# Redesigning a minibinder for a cytochrome P460 domain-containing protein

The target is a cytochrome P460 domain-containing protein from Pseudomonadota.

Target sequence: MPIYHRLFLAVPVVVLMGVGQVQAQDAISADSFGCVRDMTPVEHFYVDNLLGDVDATVAVAQSADGGTYPEGSVVQLVPAEVMVKRETGFNPVTNDWEFFELDVSDQGTAIRVRGFAEVNNRFGGNCFACHVKAEPKWDLICGSDHGCDPIPITRDMISALQKTDPRCEPVALTDAEKSGLKSLQALSP

Starting minibinder: QTYREFLREFLEVFPAMLRRAERHMREALERGDPEAYERLLRRYVRAIPRLFRAMYRPFRRSQ

In silico complex, binder last:
Amino acid sequence: MPIYHRLFLAVPVVVLMGVGQVQAQDAISADSFGCVRDMTPVEHFYVDNLLGDVDATVAVAQSADGGTYPEGSVVQLVPAEVMVKRETGFNPVTNDWEFFELDVSDQGTAIRVRGFAEVNNRFGGNCFACHVKAEPKWDLICGSDHGCDPIPITRDMISALQKTDPRCEPVALTDAEKSGLKSLQALSP
Amino acid sequence: QTYREFLREFLEVFPAMLRRAERHMREALERGDPEAYERLLRRYVRAIPRLFRAMYRPFRRSQ
């Protein structure tokens, strides 16, 4: 009986602190993704943060000197494709980015494929294979002059895809965006 | 030829993977973290053949 006060049982506090963050990242599902235009625009793409600190993500996205995106960062150019920054140590090969190909409709979002090496878009291009070419300071994000291969779609095509996201409320297209959408439809077999 | 087209694309990606691997492992070595160095080596060794197979899959289908 005289030895029981030597046992320090501090186990409960550690369990509670770990659960909140792990569940938020492990719970990434189709419900994590919605209308692309509800996110914060930066230049020609959109950002968000699933953990709530959108301002930290915006600050990195706007930095001319680059930087590392915080955990929870969402980066999305078009409705069908999204990147999410996972917890530190998730995948050092991708700087902890996870890649997603989405099927979007007026019913919402479905995840078609997720991960990194196995994530190909519907045209057979590998998402990580392009992003790996970004210069180190850009944290695998392919902006203008970041070192990635140019994409074969124009700014009007990108805008048309963003404006025609079926998860969003309808918005009017410019004549250039209407023409871009026709060009995209002609490329789709 | 489909296989030649795939190899040309992979040869543009593979050097980028190797440069990243060298950078990450050098950084782990410089901070004195041999466990991180070994984990990085293991992760990159596993990732390269996975990326090869994933990039090849669309070219295989066209045959």

All structures and binding outcomes here are computed predictions, not measurements.

## Substituting Val13 and Leu51

Giving the binder threonine in place of Val13 and glutamine in place of Leu51 is predicted to reduce affinity sharply. Val13 normally rests against the target's Ala129, and Leu51 against its Phe128. The variant has no reliable bound structure, probably because polar groups suit these nonpolar partners poorly.

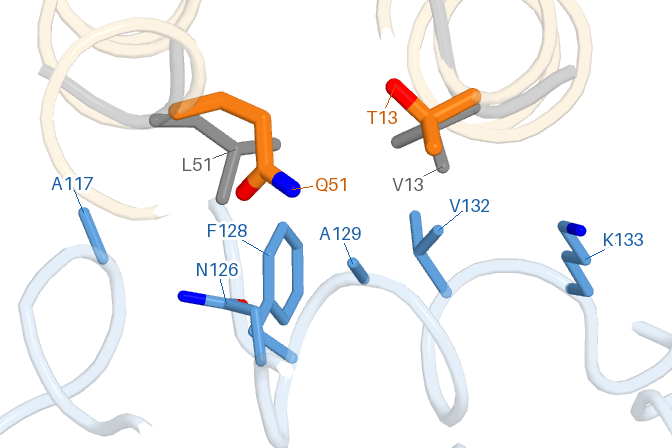
Thr13 and Gln51 overlaid on the earlier pose near target Phe128 and Ala129, with old side chains gray, new ones orange and target residues blue. Dashes in these pictures mark polar contacts in a single prediction; the text counts only contacts that most of the models share.

## Substituting Arg20 and Pro58

Binding-wise, the variant with alanine in place of Arg20 and threonine in place of Pro58 is predicted to be badly impaired. Arg20 hydrogen-bonds to the target's Asn95 and Val93 backbone and lies against its Val132 and Leu140. Alanine keeps none of this, likely being too short. Thr58 gains a hydrogen bond to target Asn120, but binder Ala54 loses one.

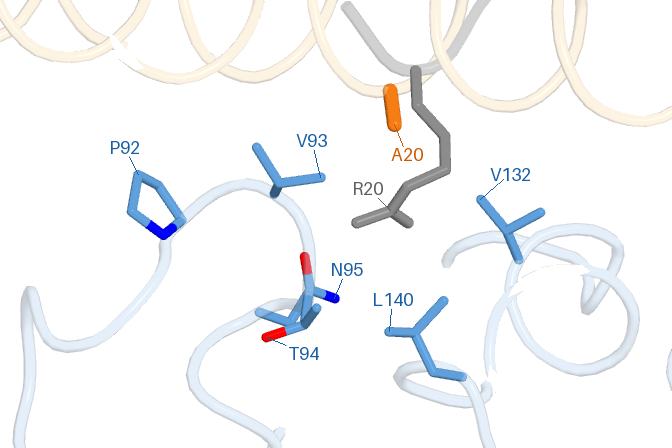
Alanine in place of Arg20, near target Val93, Asn95 and Leu140.

## Substituting Arg20, Ala47, Leu51 and Ala54

The variant with glutamate in place of both Arg20 and Ala54, phenylalanine in place of Ala47 and proline in place of Leu51 shows far poorer predicted binding. It cannot be placed confidently on the target. Proline may distort the second helix, and phenylalanine may crowd Ala47's spot against target Val93 and Phe116.

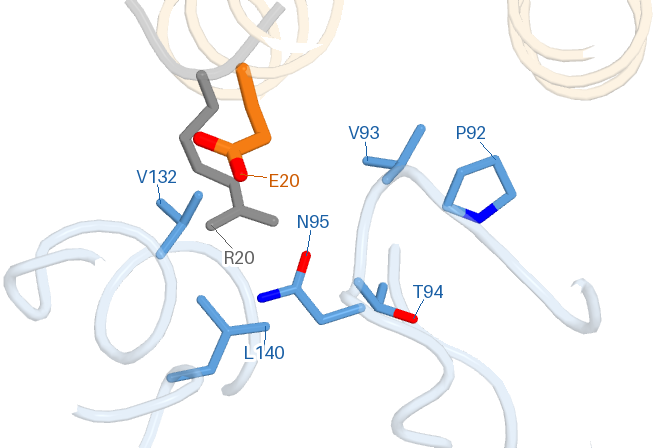
Glutamate in place of Arg20, near target Val93 and Asn95.

## Substituting Leu40 and Arg50

Incorporating alanine in place of Leu40 and methionine in place of Arg50 is expected to reduce affinity greatly. Leu40 touches target Pro92, while Arg50 lies along target Phe116 and Ala117 and forms a salt bridge with Glu118. No convincing complex emerges, plausibly because alanine offers less surface and methionine has no charge.

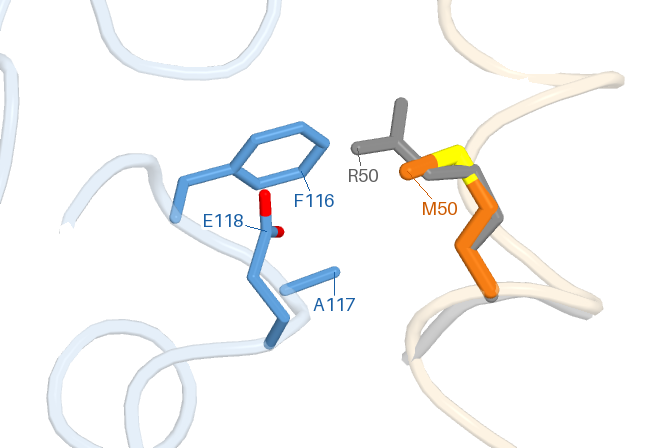
Methionine in place of Arg50, near target Phe116, Ala117 and Glu118.

## Substituting Glu12, His24, Arg46 and Ala54

This variant has aspartate in place of Glu12, glutamine in place of His24, glutamate in place of Arg46 and serine in place of Ala54. Binding-wise, it is predicted to be improved, and it becomes the running best.

Where histidine only grazes the target, Gln24 hydrogen-bonds to its Pro92 backbone. Ala54 bonds to target Asn120 through its own backbone, while Ser54, with its added hydroxyl, bonds to both Asn120 and the Ala117 backbone. Binder Arg60 also engages target Asn120 and Gly124. Asp12 keeps the salt bridge to target Lys133, and position 46 stays clear. The new hydrogen bonds may explain the gain, though no substitution is tested alone.

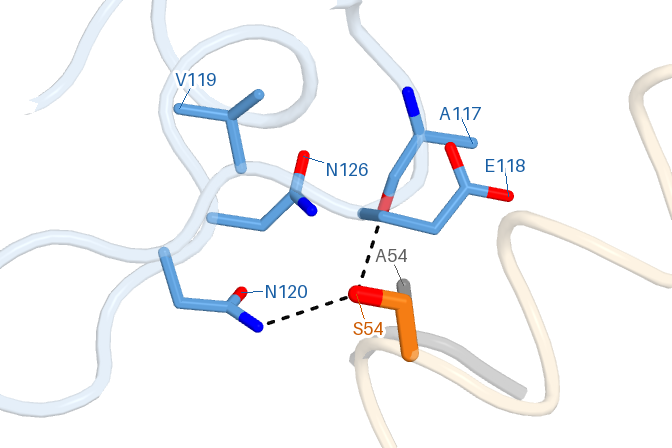
Serine in place of Ala54, near target Ala117 and Asn120, with the old binder overlaid on the new pose.

## Substituting Arg23 and Gln24

The variant with asparagine in place of Arg23 and valine in place of Gln24 shows much poorer modelled binding. Position 23 lets go of target Pro136, and both position 24 and binder Arg20 lose hydrogen bonds to the target's Pro92 backbone. The shorter side chains probably lack reach, and valine's cannot donate a hydrogen bond.

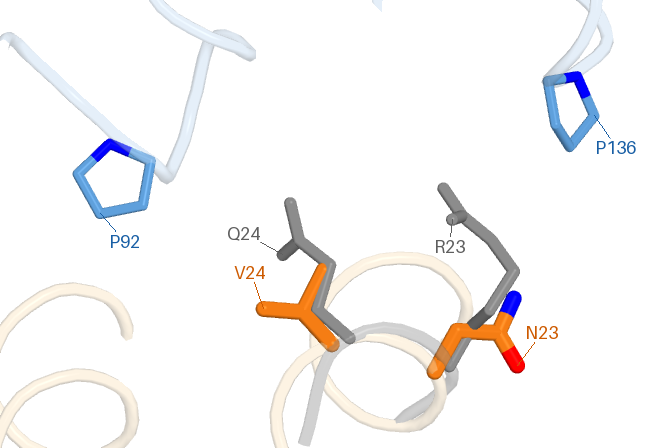
The Asn23 and Val24 substitutions, with target Pro92 and Pro136.

## Substituting Tyr44 and Arg53

Incorporating histidine in place of Tyr44 and leucine in place of Arg53 is predicted to boost affinity, and both carry forward. His44 sits against target Val93 as tyrosine does, and neither residue at 53 holds a contact. Binder Met17 regains a contact with target Val132, but the contacts otherwise leave the gain unexplained.

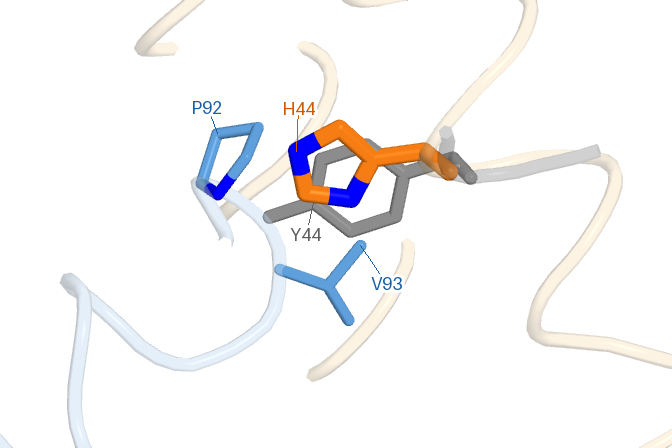
Histidine in place of Tyr44, near target Pro92 and Val93.

## Substituting Ala16, Gln24, Leu40 and Arg57

Here the binder takes lysine in place of Ala16, threonine in place of Gln24, methionine in place of Leu40 and phenylalanine in place of Arg57. Binding-wise, it is predicted to be impaired. Lys16 keeps target Val132 but leaves Lys133, perhaps through charge repulsion. Thr24 and Met40 still touch target Pro92, but the hydrogen bonds to its backbone from binder positions 20 and 24 disappear. Position 57 loses target Gly124.

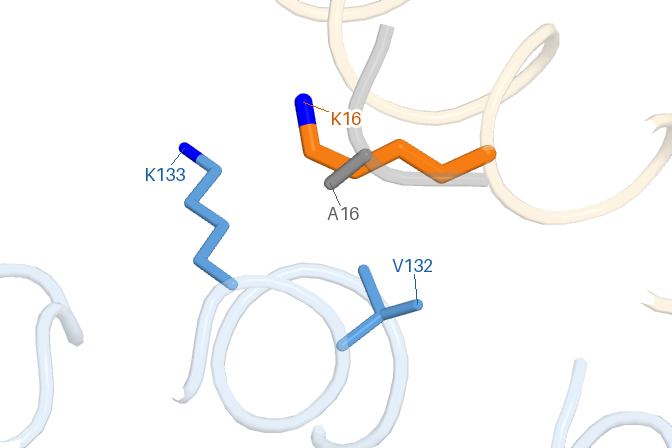
Lysine in place of Ala16, near target Val132 and Lys133.

## Substituting Arg50 and Leu51

The variant with glutamate in place of Arg50 and glutamine in place of Leu51 shows far poorer computed binding. The binder shifts, and these positions give up their hold on target Phe116, Ala117, Glu118 and Phe128. Glutamate likely repels Glu118, arginine's salt-bridge partner, while glutamine is a poor stand-in for leucine against an aromatic ring.

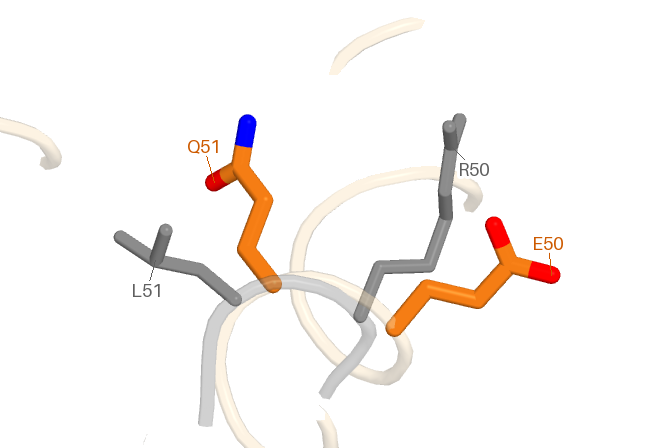
The Glu50 and Gln51 substitutions, with the old binder overlaid on the new pose.

## Substituting Arg23, Leu40, Leu51 and Arg60

Incorporating alanine in place of Arg23, methionine in place of Leu40, valine in place of Leu51 and leucine in place of Arg60 is expected to leave affinity about the same, so the running best stands. Val51 keeps target Phe128 and adds Ala117, suggesting that a smaller hydrophobic residue can serve here. Met40 keeps target Pro92. The arginines' contacts with target Pro136, Asn120 and Gly124 vanish, so they seem dispensable or compensated.

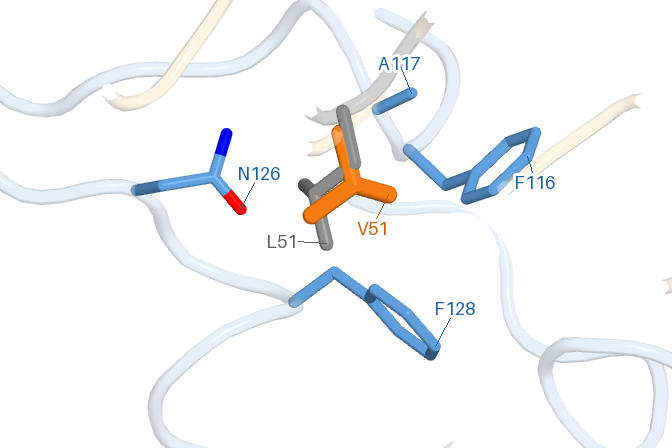
Valine in place of Leu51, near target Ala117 and Phe128.

## Substituting Arg20 and Pro58 again

Binding-wise, the variant with leucine in place of Arg20 and aspartate in place of Pro58 is predicted to be improved, making it the running best. Leu20 trades arginine's hydrogen bonds for simple packing against target Asn95. Asp58 touches target Asn120, whereas proline by now has no lasting contact.

Elsewhere, binder Arg19 hydrogen-bonds to the target backbone at Lys133 and Ala134 and rests on Pro136. These gains may outweigh the losses, which include binder Asp12's salt bridge.

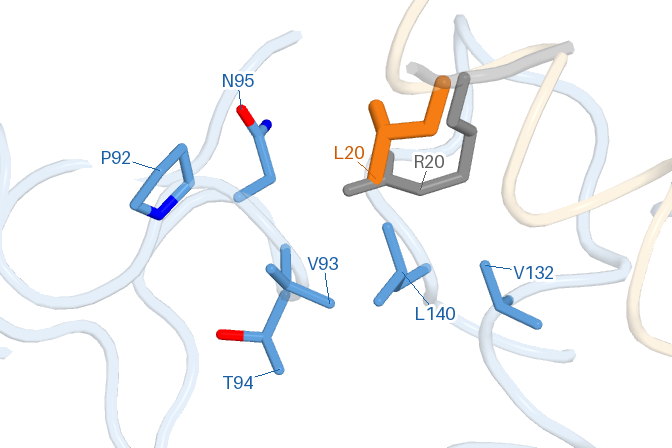
Leucine in place of Arg20, near target Pro92, Val93 and Asn95.

## Substituting Leu51 and Met55

The variant with glutamine in place of Leu51 and glutamate in place of Met55 shows much poorer predicted binding. Leu51 covers target Phe128, and Met55 the neighbouring Asn126 and Ala129. No dependable binding mode is found, possibly because burying an amide and a charge there costs too much.

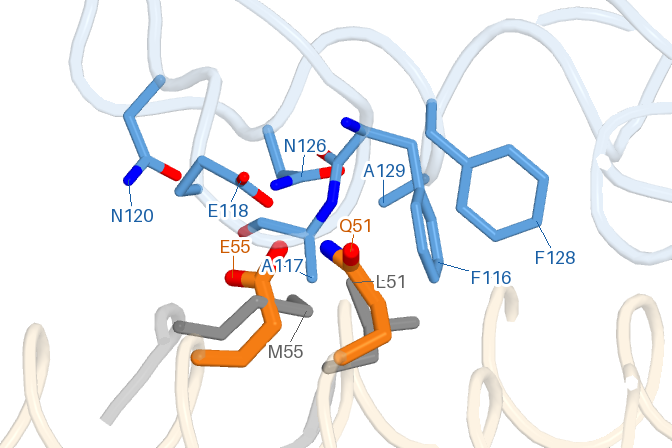
Gln51 and Glu55 overlaid on the earlier pose, near target Asn126, Phe128 and Ala129.

## Substituting Ala47 and Leu51

Incorporating glycine in place of Ala47 and glutamine in place of Leu51 is predicted to reduce affinity steeply. The binder's placement becomes uncertain. Glycine removes the methyl group facing target Val93 and Phe116 and tends to loosen helices, which may compound the effect of a polar residue beside target Phe128.

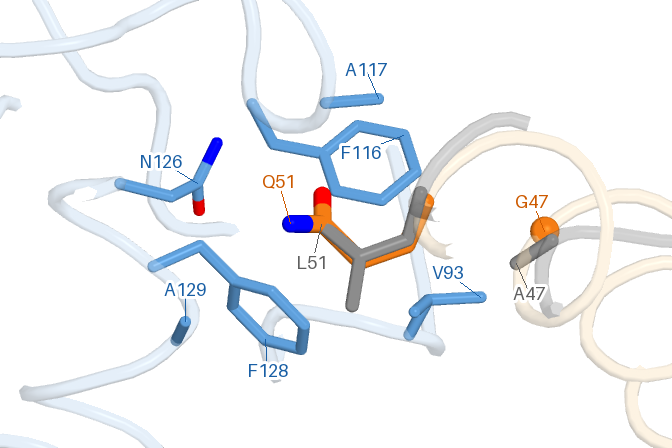
Gly47 and Gln51 overlaid on the earlier pose, near target Val93, Phe116 and Phe128.

## Substituting Val13, Leu20, Leu40 and Ser54

This variant carries isoleucine in place of Val13, glycine in place of Leu20, phenylalanine in place of Leu40 and asparagine in place of Ser54. Binding-wise, it is modelled as severely impaired. Position 13 moves from target Ala129 to Val132, and Gly20 loses target Asn95. Phe40 adds a contact with target Gly89, and Asn54 a hydrogen bond to target Asn120. Lost packing and a more flexible first helix may outweigh these additions.

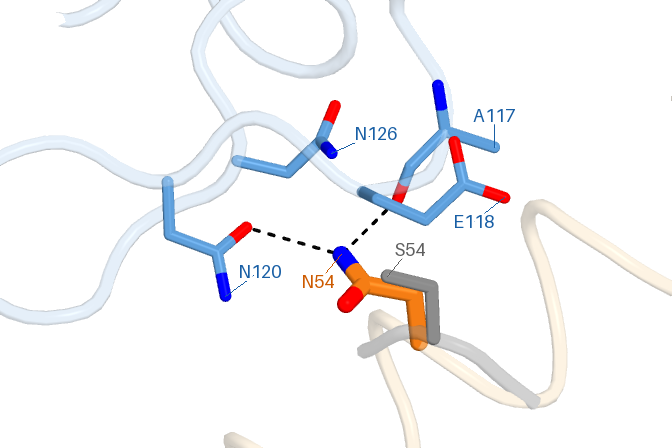
Asparagine in place of Ser54, near target Ala117 and Asn120.

## Substituting Arg19 and Arg43

The variant with alanine in place of Arg19 and isoleucine in place of Arg43 shows roughly unchanged predicted binding and is not kept. Ala19 drops all of arginine's contacts, which casts doubt on their part in the earlier gain. Ile43 still meets target Pro92 but lacks the hydrogen bond to the Phe90 backbone.

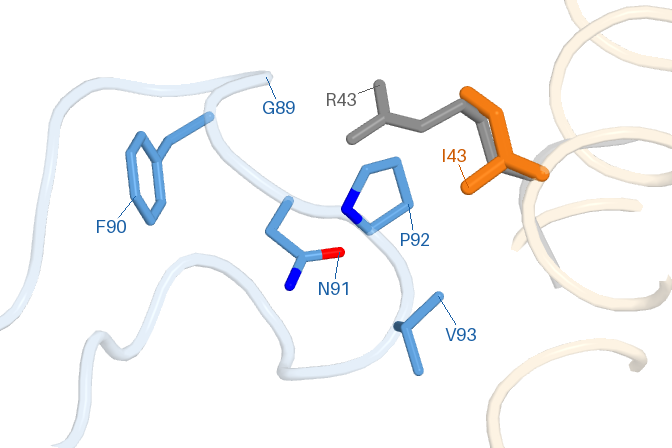
Isoleucine in place of Arg43, near target Phe90 and Pro92.

## The final design

The overall best carries Asp12, Leu20, Gln24, His44, Glu46, Leu53, Ser54 and Asp58. It is predicted to bind far better than the start, with a confidently modelled interface.

Final sequence: QTYREFLREFLDVFPAMLRLAERQMREALERGDPEAYERLLRRHVEAIPRLFLSMYRDFRRSQ

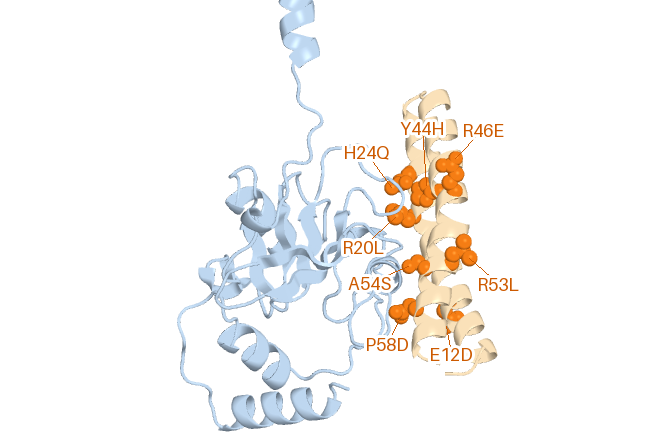
The final complex, with the target pale blue, the binder pale orange and side chains that differ from the start as orange spheres.

## What this target wants

Because substitutions always come in groups here, lessons about single positions are inferences.

The predictions favor a nonpolar core: binder Val13, Ala16, Met17, Leu51 and Met55 against the target's Phe128, Ala129 and Val132, and Ala47 against its Val93 and Phe116. Position 51 has the strongest evidence, with valine tolerated but every glutamine or proline variant faring far worse.

Around that core, they favor a positive Arg50 opposite target Glu118, and hydrogen-bond donors that reach the target backbone, Gln24 for Pro92 and Ser54 for Ala117. Binder Leu40 and His44 supply packing against target Pro92 and Val93. Position 20 seems to need a substantial side chain, such as leucine or arginine, while the arginines at 19, 23, 43 and 60 appear replaceable in some combinations.

The predictions disfavor polar residues in the binder's core, loss of the positive charge at 50, shorter side chains at 24, alanine or glutamate at 20, and glycine or proline in the middle of either helix.